A binder for this site on prefoldin subunit 4 from Prymnesiophyceae had to cover an uneven, largely nonpolar surface: aromatic rings on strands, leucines and a methionine on helices, and acidic side chains among them. Burying such groups pays only when shapes match and charges still find water or a partner.

The target sequence was: MSGAVSRPAKWACRNEDKDVEVRREDQDCINQFGRLNGRMHDIEDELKAAQSKYELLDDASNEIILADDDVPVRYLFGECFFELSKDSTDEMLEKQKSEVQEQIDSHKAELLTIRETLADLKGKLYGRFGKNINLEE

The starting design, a helical minibinder of 66 residues, was: SQSPEEKEASLFVVSLWLKQLFGEEDANQIAPHLKTILDDGSSKAEKREAERQFRRLIAENMEKHQ

All structures and binding changes here were predicted by computation, not observed in experiments. Each step applied one or more replacements to the current lead, which at first was the starting design.

The first step was E5R, in the binder's first helix, where Glu5 had no steady target contact. In silico, the variant's affinity was on par with the current lead, and it was not kept. Arg5 formed salt bridges with target Glu55 and Asp59 and touched Leu56, but contacts lost at binder Ser10 and Phe12 may have offset this.

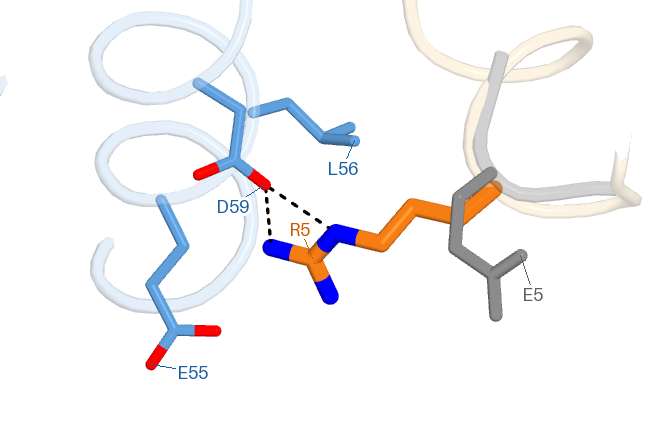
E5R near target Glu55, Leu56 and Asp59, with the old binder laid onto the new pose, the old side chain gray, the new one orange and target residues blue. Only one of the repeated predictions is pictured each time, with dashes for its possible hydrogen bonds; the text counts only contacts that most of the models share.

Next came W17I and E51T. Binder Trp17 had rested against target Phe82, Leu84, Ser88, Thr89 and Met92, while Glu51, in the binder's third helix, hydrogen-bonded to the backbone of target Glu79. The predicted interface was likely worse than that of the current lead. No reliable pose emerged, so neither replacement could be singled out.

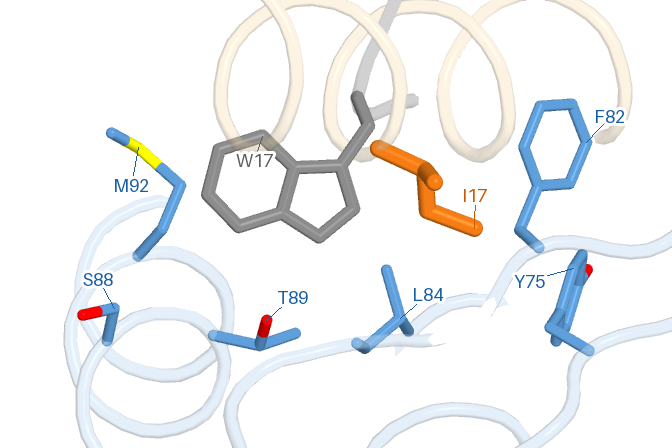
W17I among target Tyr75, Phe82, Leu84, Ser88, Thr89 and Met92.

S10A and L11F changed a serine lying against target Tyr75 and Phe77 and a leucine that only grazed Phe77. As modelled, this variant may well have bound as tightly as the current lead, which stayed. Both positions retained their contacts, and binder Gln2 gained a hydrogen bond to the backbone of target Leu76. The serine hydroxyl seemed dispensable here.

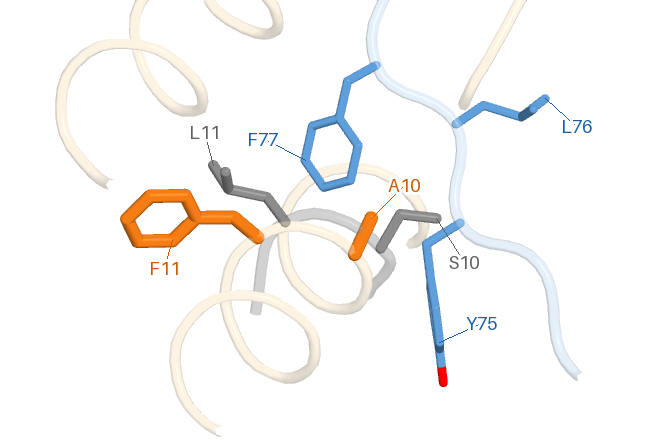
S10A and L11F beside target Tyr75, Leu76 and Phe77.

L38Y and E51Q altered a second-helix leucine touching target Phe77 and the glutamate bonded to target Glu79. Computed affinity declined relative to the current lead. The variant could not be placed with confidence, leaving the cause open.

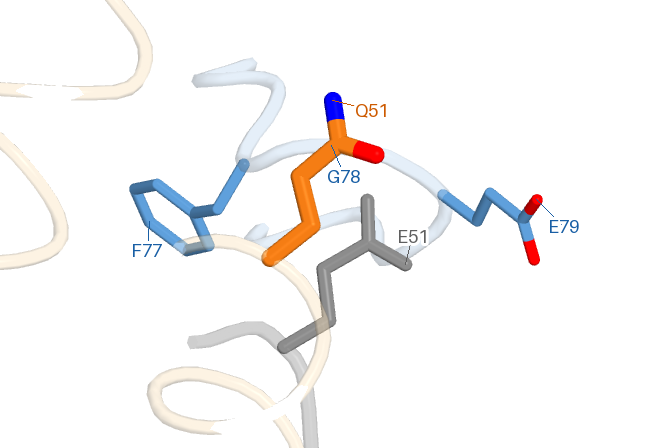
E51Q near target Phe77, Gly78 and Glu79.

The following step combined W17Y, L34K and F54V, one in each binder helix. The tryptophan had reached from target Phe82 across to Met92, the leucine had met Phe77, and the phenylalanine Cys80. The modelled interface was likely poorer than the current lead's. With three changes and no dependable pose, the loss could not be apportioned.

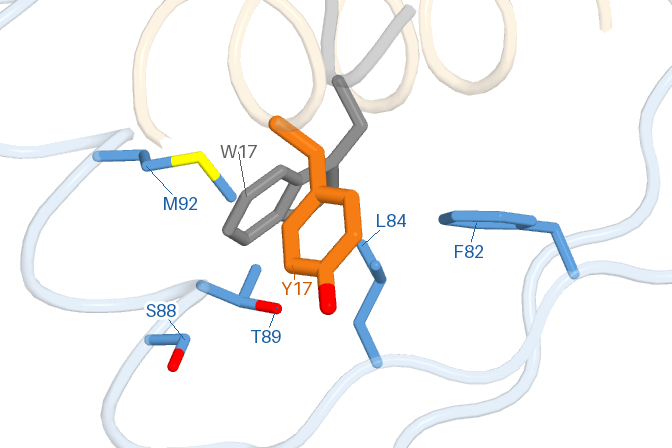
W17Y among target Phe82, Leu84, Ser88, Thr89 and Met92.

F12L and W17N replaced the ring lying on target Leu56 and Leu57 and, again, the broadly contacting tryptophan. The prediction was that this pair might well bind as tightly as the current lead, and it was not adopted. Leu12 reached both target leucines, Asn17 touched only target Leu84, and binder Glu6 came near the like charge of target Glu63. The contacts did not explain why losing so much tryptophan surface was tolerated.

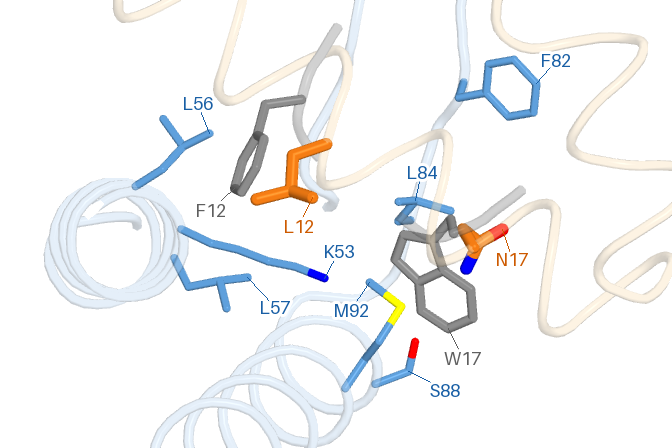
W17N and F12L with target Leu56, Leu57, Phe82, Leu84 and Met92.

L34K was then tried by itself, at the leucine touching target Phe77. In silico, affinity fell below that of the current lead. No trustworthy pose resulted, but putting a charge into a nonpolar contact probably carried a cost for shedding water. This replacement could also have accounted for the earlier triple's decline.

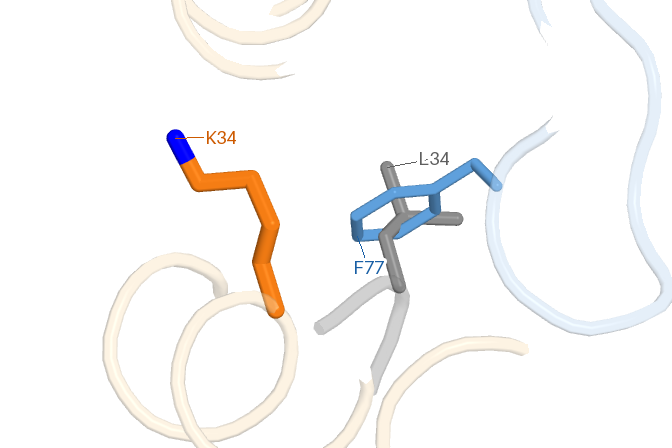
L34K beside target Phe77.

A9I changed a first-helix alanine that had no steady target contact. The predicted interface was likely far better than that of the current lead, and the variant took its place. Ile9 nestled against target Asp59, Ala60 and Glu63. The larger side chain probably filled space that alanine could not reach, covering the target's alanine and the carbon stems of its acidic neighbours.

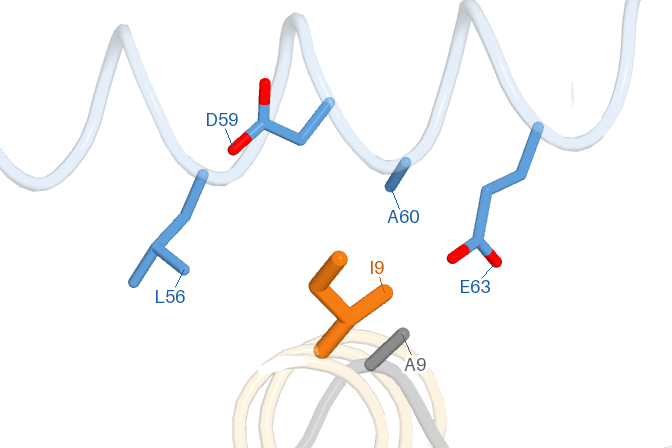
A9I facing target Leu56, Asp59, Ala60 and Glu63.

With Ile9 carried forward, V14D replaced a valine set among target Tyr75, Phe77 and Phe82. Taken alone, it was predicted to bind far less tightly than the current lead. The pose was uncertain, though a carboxylate would plausibly fare badly when buried among three aromatic rings.

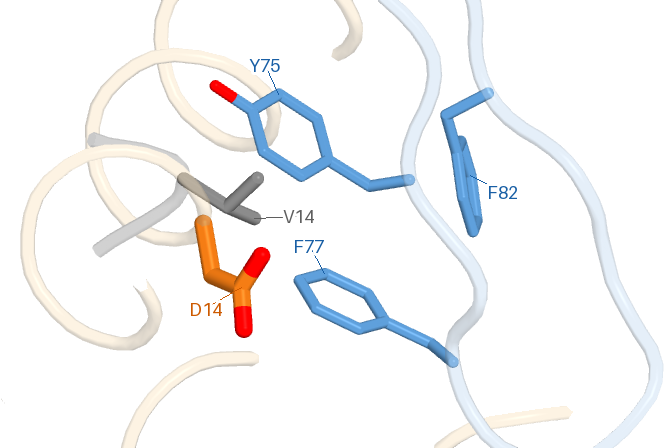
V14D among target Tyr75, Phe77 and Phe82.

L34F returned to the second-helix leucine on target Phe77. Computed affinity dropped steeply relative to the current lead, and no convincing pose was found. Since both lysine and phenylalanine lost ground, the position seemed to need leucine's shape as well as its nonpolar character.

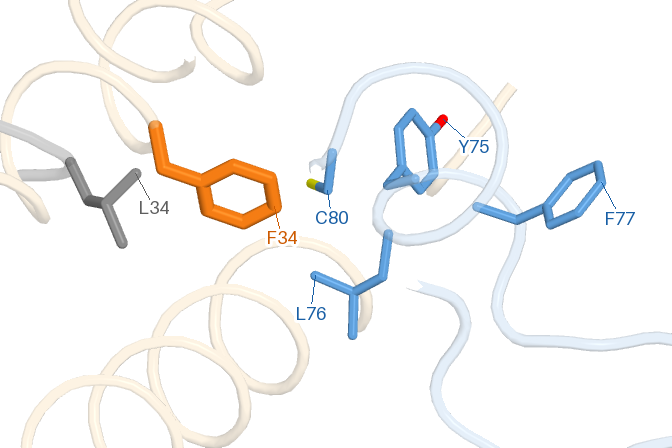
L34F near target Tyr75, Leu76, Phe77 and Cys80.

L16F altered the first-helix leucine resting on target Met92 and Gln96. The modelled interface was likely far worse than the current lead's. There were no reliable new contacts to inspect, but a rigid ring may have fitted poorly against the target helix.

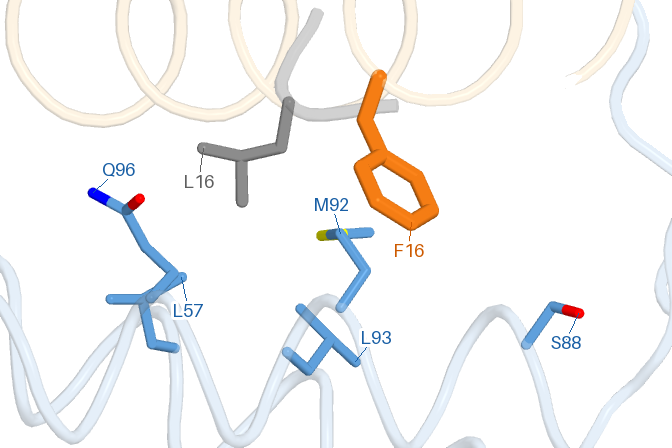
L16F near target Leu57, Met92, Leu93 and Gln96.

S10A and V14I followed. In the current lead, the serine touched target Tyr75, and the valine touched Tyr75, Phe77 and Phe82. Taken together, they were expected to give far weaker binding than that lead. Ala10 had no steady contact, Ile14 retained only target Tyr75, and binder Trp17 and Phe54 parted from target Phe82 and Cys80, respectively. In this background, the pair may have shifted the binder off the strands.

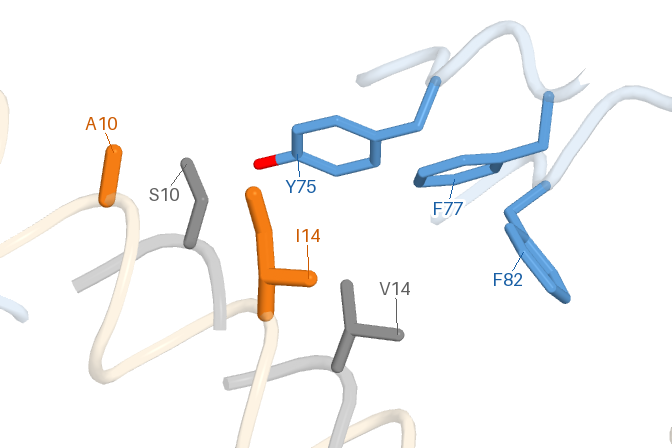
V14I and S10A beside target Tyr75, Phe77 and Phe82.

Q20L replaced a first-helix glutamine that just brushed target Met92. In silico, affinity declined sharply relative to the current lead. The variant had no well-defined pose, and so slight an original contact did not explain the loss.

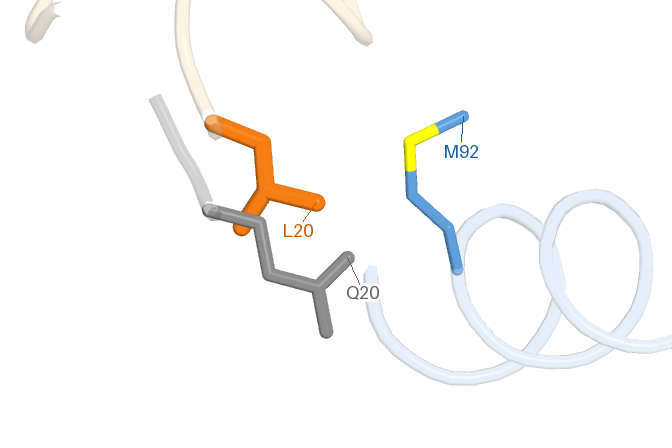
Q20L beside target Met92.

E5R then reappeared alongside E8I. Binder Glu5 still lacked a steady partner, while Glu8 leaned on target Leu56. The predicted interface was likely better than that of the current lead, and both replacements were carried forward. Arg5 formed a salt bridge with target Asp59, Ile8 stayed on target Leu56, and binder Gln2 hydrogen-bonded to the backbone of target Leu76. Less negative charge facing an acidic helix may have helped, although E5R alone had made no clear difference in the starting design.

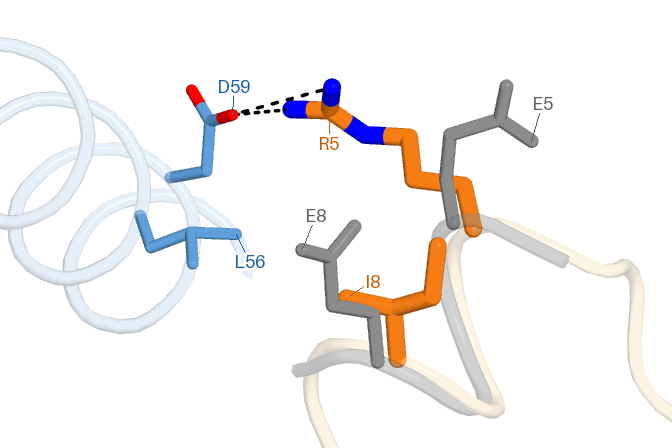
E5R and E8I facing target Leu56 and Asp59.

F54V changed the third-helix ring that lay on target Cys80. Taken alone, the variant may well have bound more tightly than the current lead, according to the prediction, and it was adopted. Val54 only skimmed target Phe82, but binder Leu34 and Ile58 now reached that ring, while a few contacts with target Glu79, Cys80 and Ser88 disappeared. A smaller side chain probably let its neighbours settle around target Phe82.

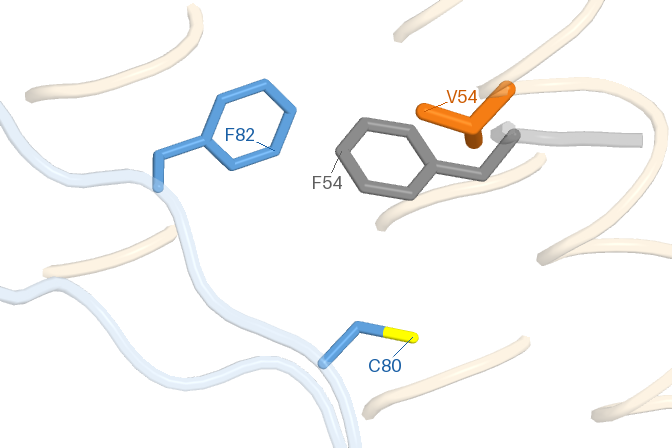
F54V near target Cys80 and Phe82.

The next step joined I8E, F12V and V14I. The isoleucine had touched target Leu56; the phenylalanine, target Lys53, Leu56 and Leu57; and the valine, the three aromatic rings. Computed affinity improved over the current lead, and all three were kept. Glu8 still met target Leu56, now joined by binder Arg5; Val12 held both target leucines; and Ile14 added target Leu84 to the rings. No single replacement could take the credit, but the contrast with the earlier V14I pair suggested that room for isoleucine depended on the surrounding residues.

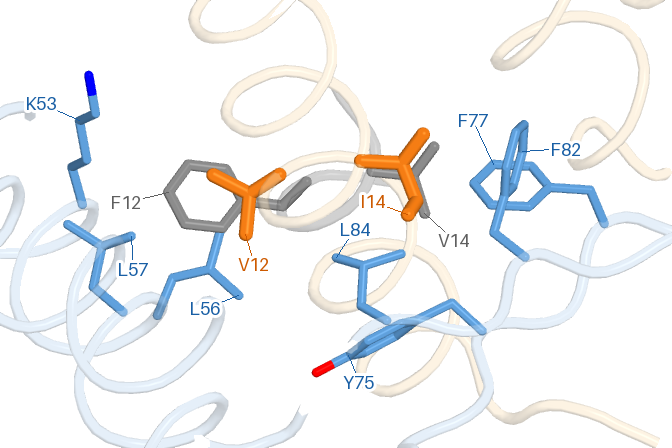
V14I and F12V with target Leu56, Leu57, Tyr75, Phe77, Phe82 and Leu84.

L16H revisited the leucine on target Met92 and Gln96. The modelled interface was likely worse than the current lead's. His16 kept both partners and hydrogen-bonded to Gln96, yet binder Ile9 lost target Glu63 and binder Trp17 lost target Met92. The new bond apparently did not repay the packing disturbed by a ring.

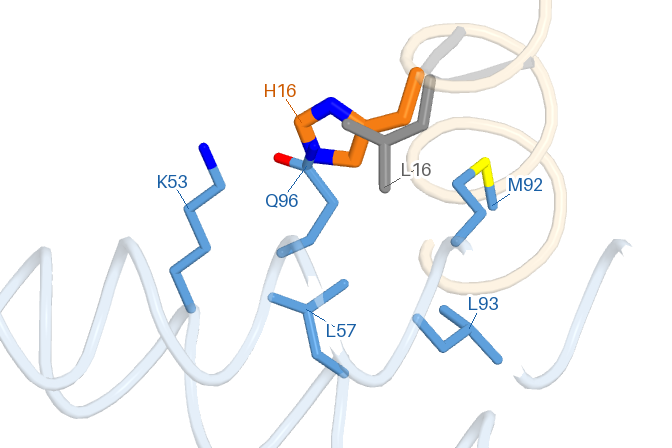
L16H near target Leu57, Met92, Leu93 and Gln96.

R5Y, L16Y and E51N came together. The arginine had paired with target Asp59 and touched Leu56, the leucine lay on target Met92 and Gln96, and the glutamate by now rested on target Cys80. The variant was predicted to bind much less tightly than the current lead. No credible pose emerged, though a lost salt bridge and another ring at binder position 16 were plausible contributors.

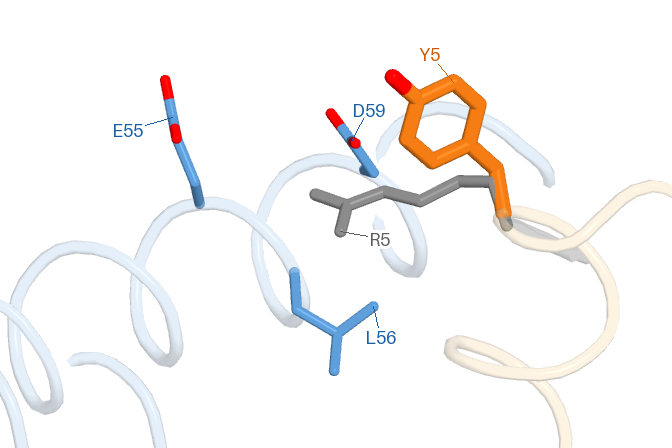
R5Y near target Glu55, Leu56 and Asp59, with the variant laid onto the earlier design's pose.

Another step combined I9K, L11Y and I14V. Binder Ile9 had covered target Asp59, Ala60 and Glu63, binder Leu11 had grazed target Phe77, and binder Ile14 had met the target's three rings and Leu84. In silico, affinity declined relative to the current lead. Lys9 touched target Leu56 and Ala60 and formed a salt bridge with Glu63, while Tyr11 remained marginal. Val14 lost target Leu84, and binder Val12 lost target Leu57. Reduced nonpolar packing may have outweighed the new charge pair.

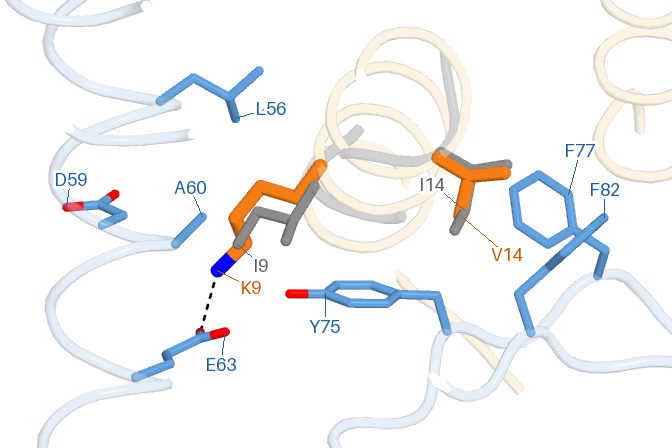
I9K and I14V with target Leu56, Asp59, Ala60, Glu63, Tyr75, Phe77 and Phe82.

The best design overall carried E5R, A9I, F12V, V14I and F54V. Its interface was modelled with confidence, and its predicted binding ranked far above that of the start.

Its sequence was: SQSPREKEISLVVISLWLKQLFGEEDANQIAPHLKTILDDGSSKAEKREAERQVRRLIAENMEKHQ

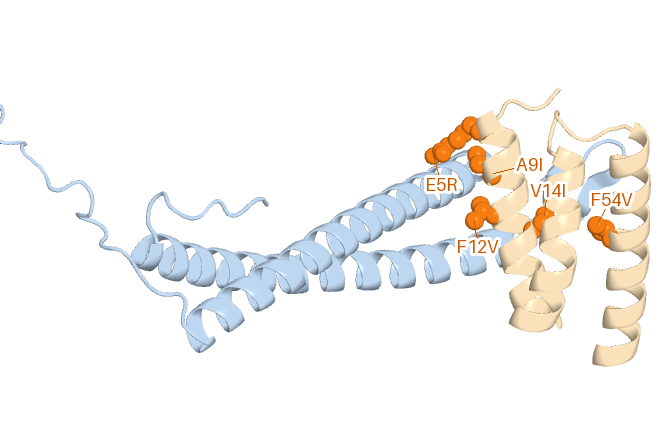
The whole final complex, with the target pale blue, the binder pale orange and side chains that differ from the start as orange spheres.

Against this target, the predictions favored well-fitted aliphatic side chains, chiefly along the binder's first helix. Isoleucine at position 9, over target Ala60, gave the clearest single gain. Position 14 suited valine or, in the right surroundings, isoleucine among target Tyr75, Phe77 and Phe82. Valine sufficed at 12 against target Leu56 and Leu57, and leucine was preferred at 16 against target Met92 and Gln96. Binder Trp17 bridged strand and helix, although asparagine was tolerated in one pairing. From the other helices, binder Leu34, Ile37, Leu38 and Ile58 covered target Phe77 and Phe82, helped by a small residue at binder position 54. Binder Arg5 offered a charge partner for target Asp59, though its benefit was never isolated.

The predictions disfavored charge at binder positions 14 and 34, rings at 16 and 34, and leucine in place of Gln20. They also gave no reward for a new hydrogen bond or salt bridge when nonpolar packing was lost along with it.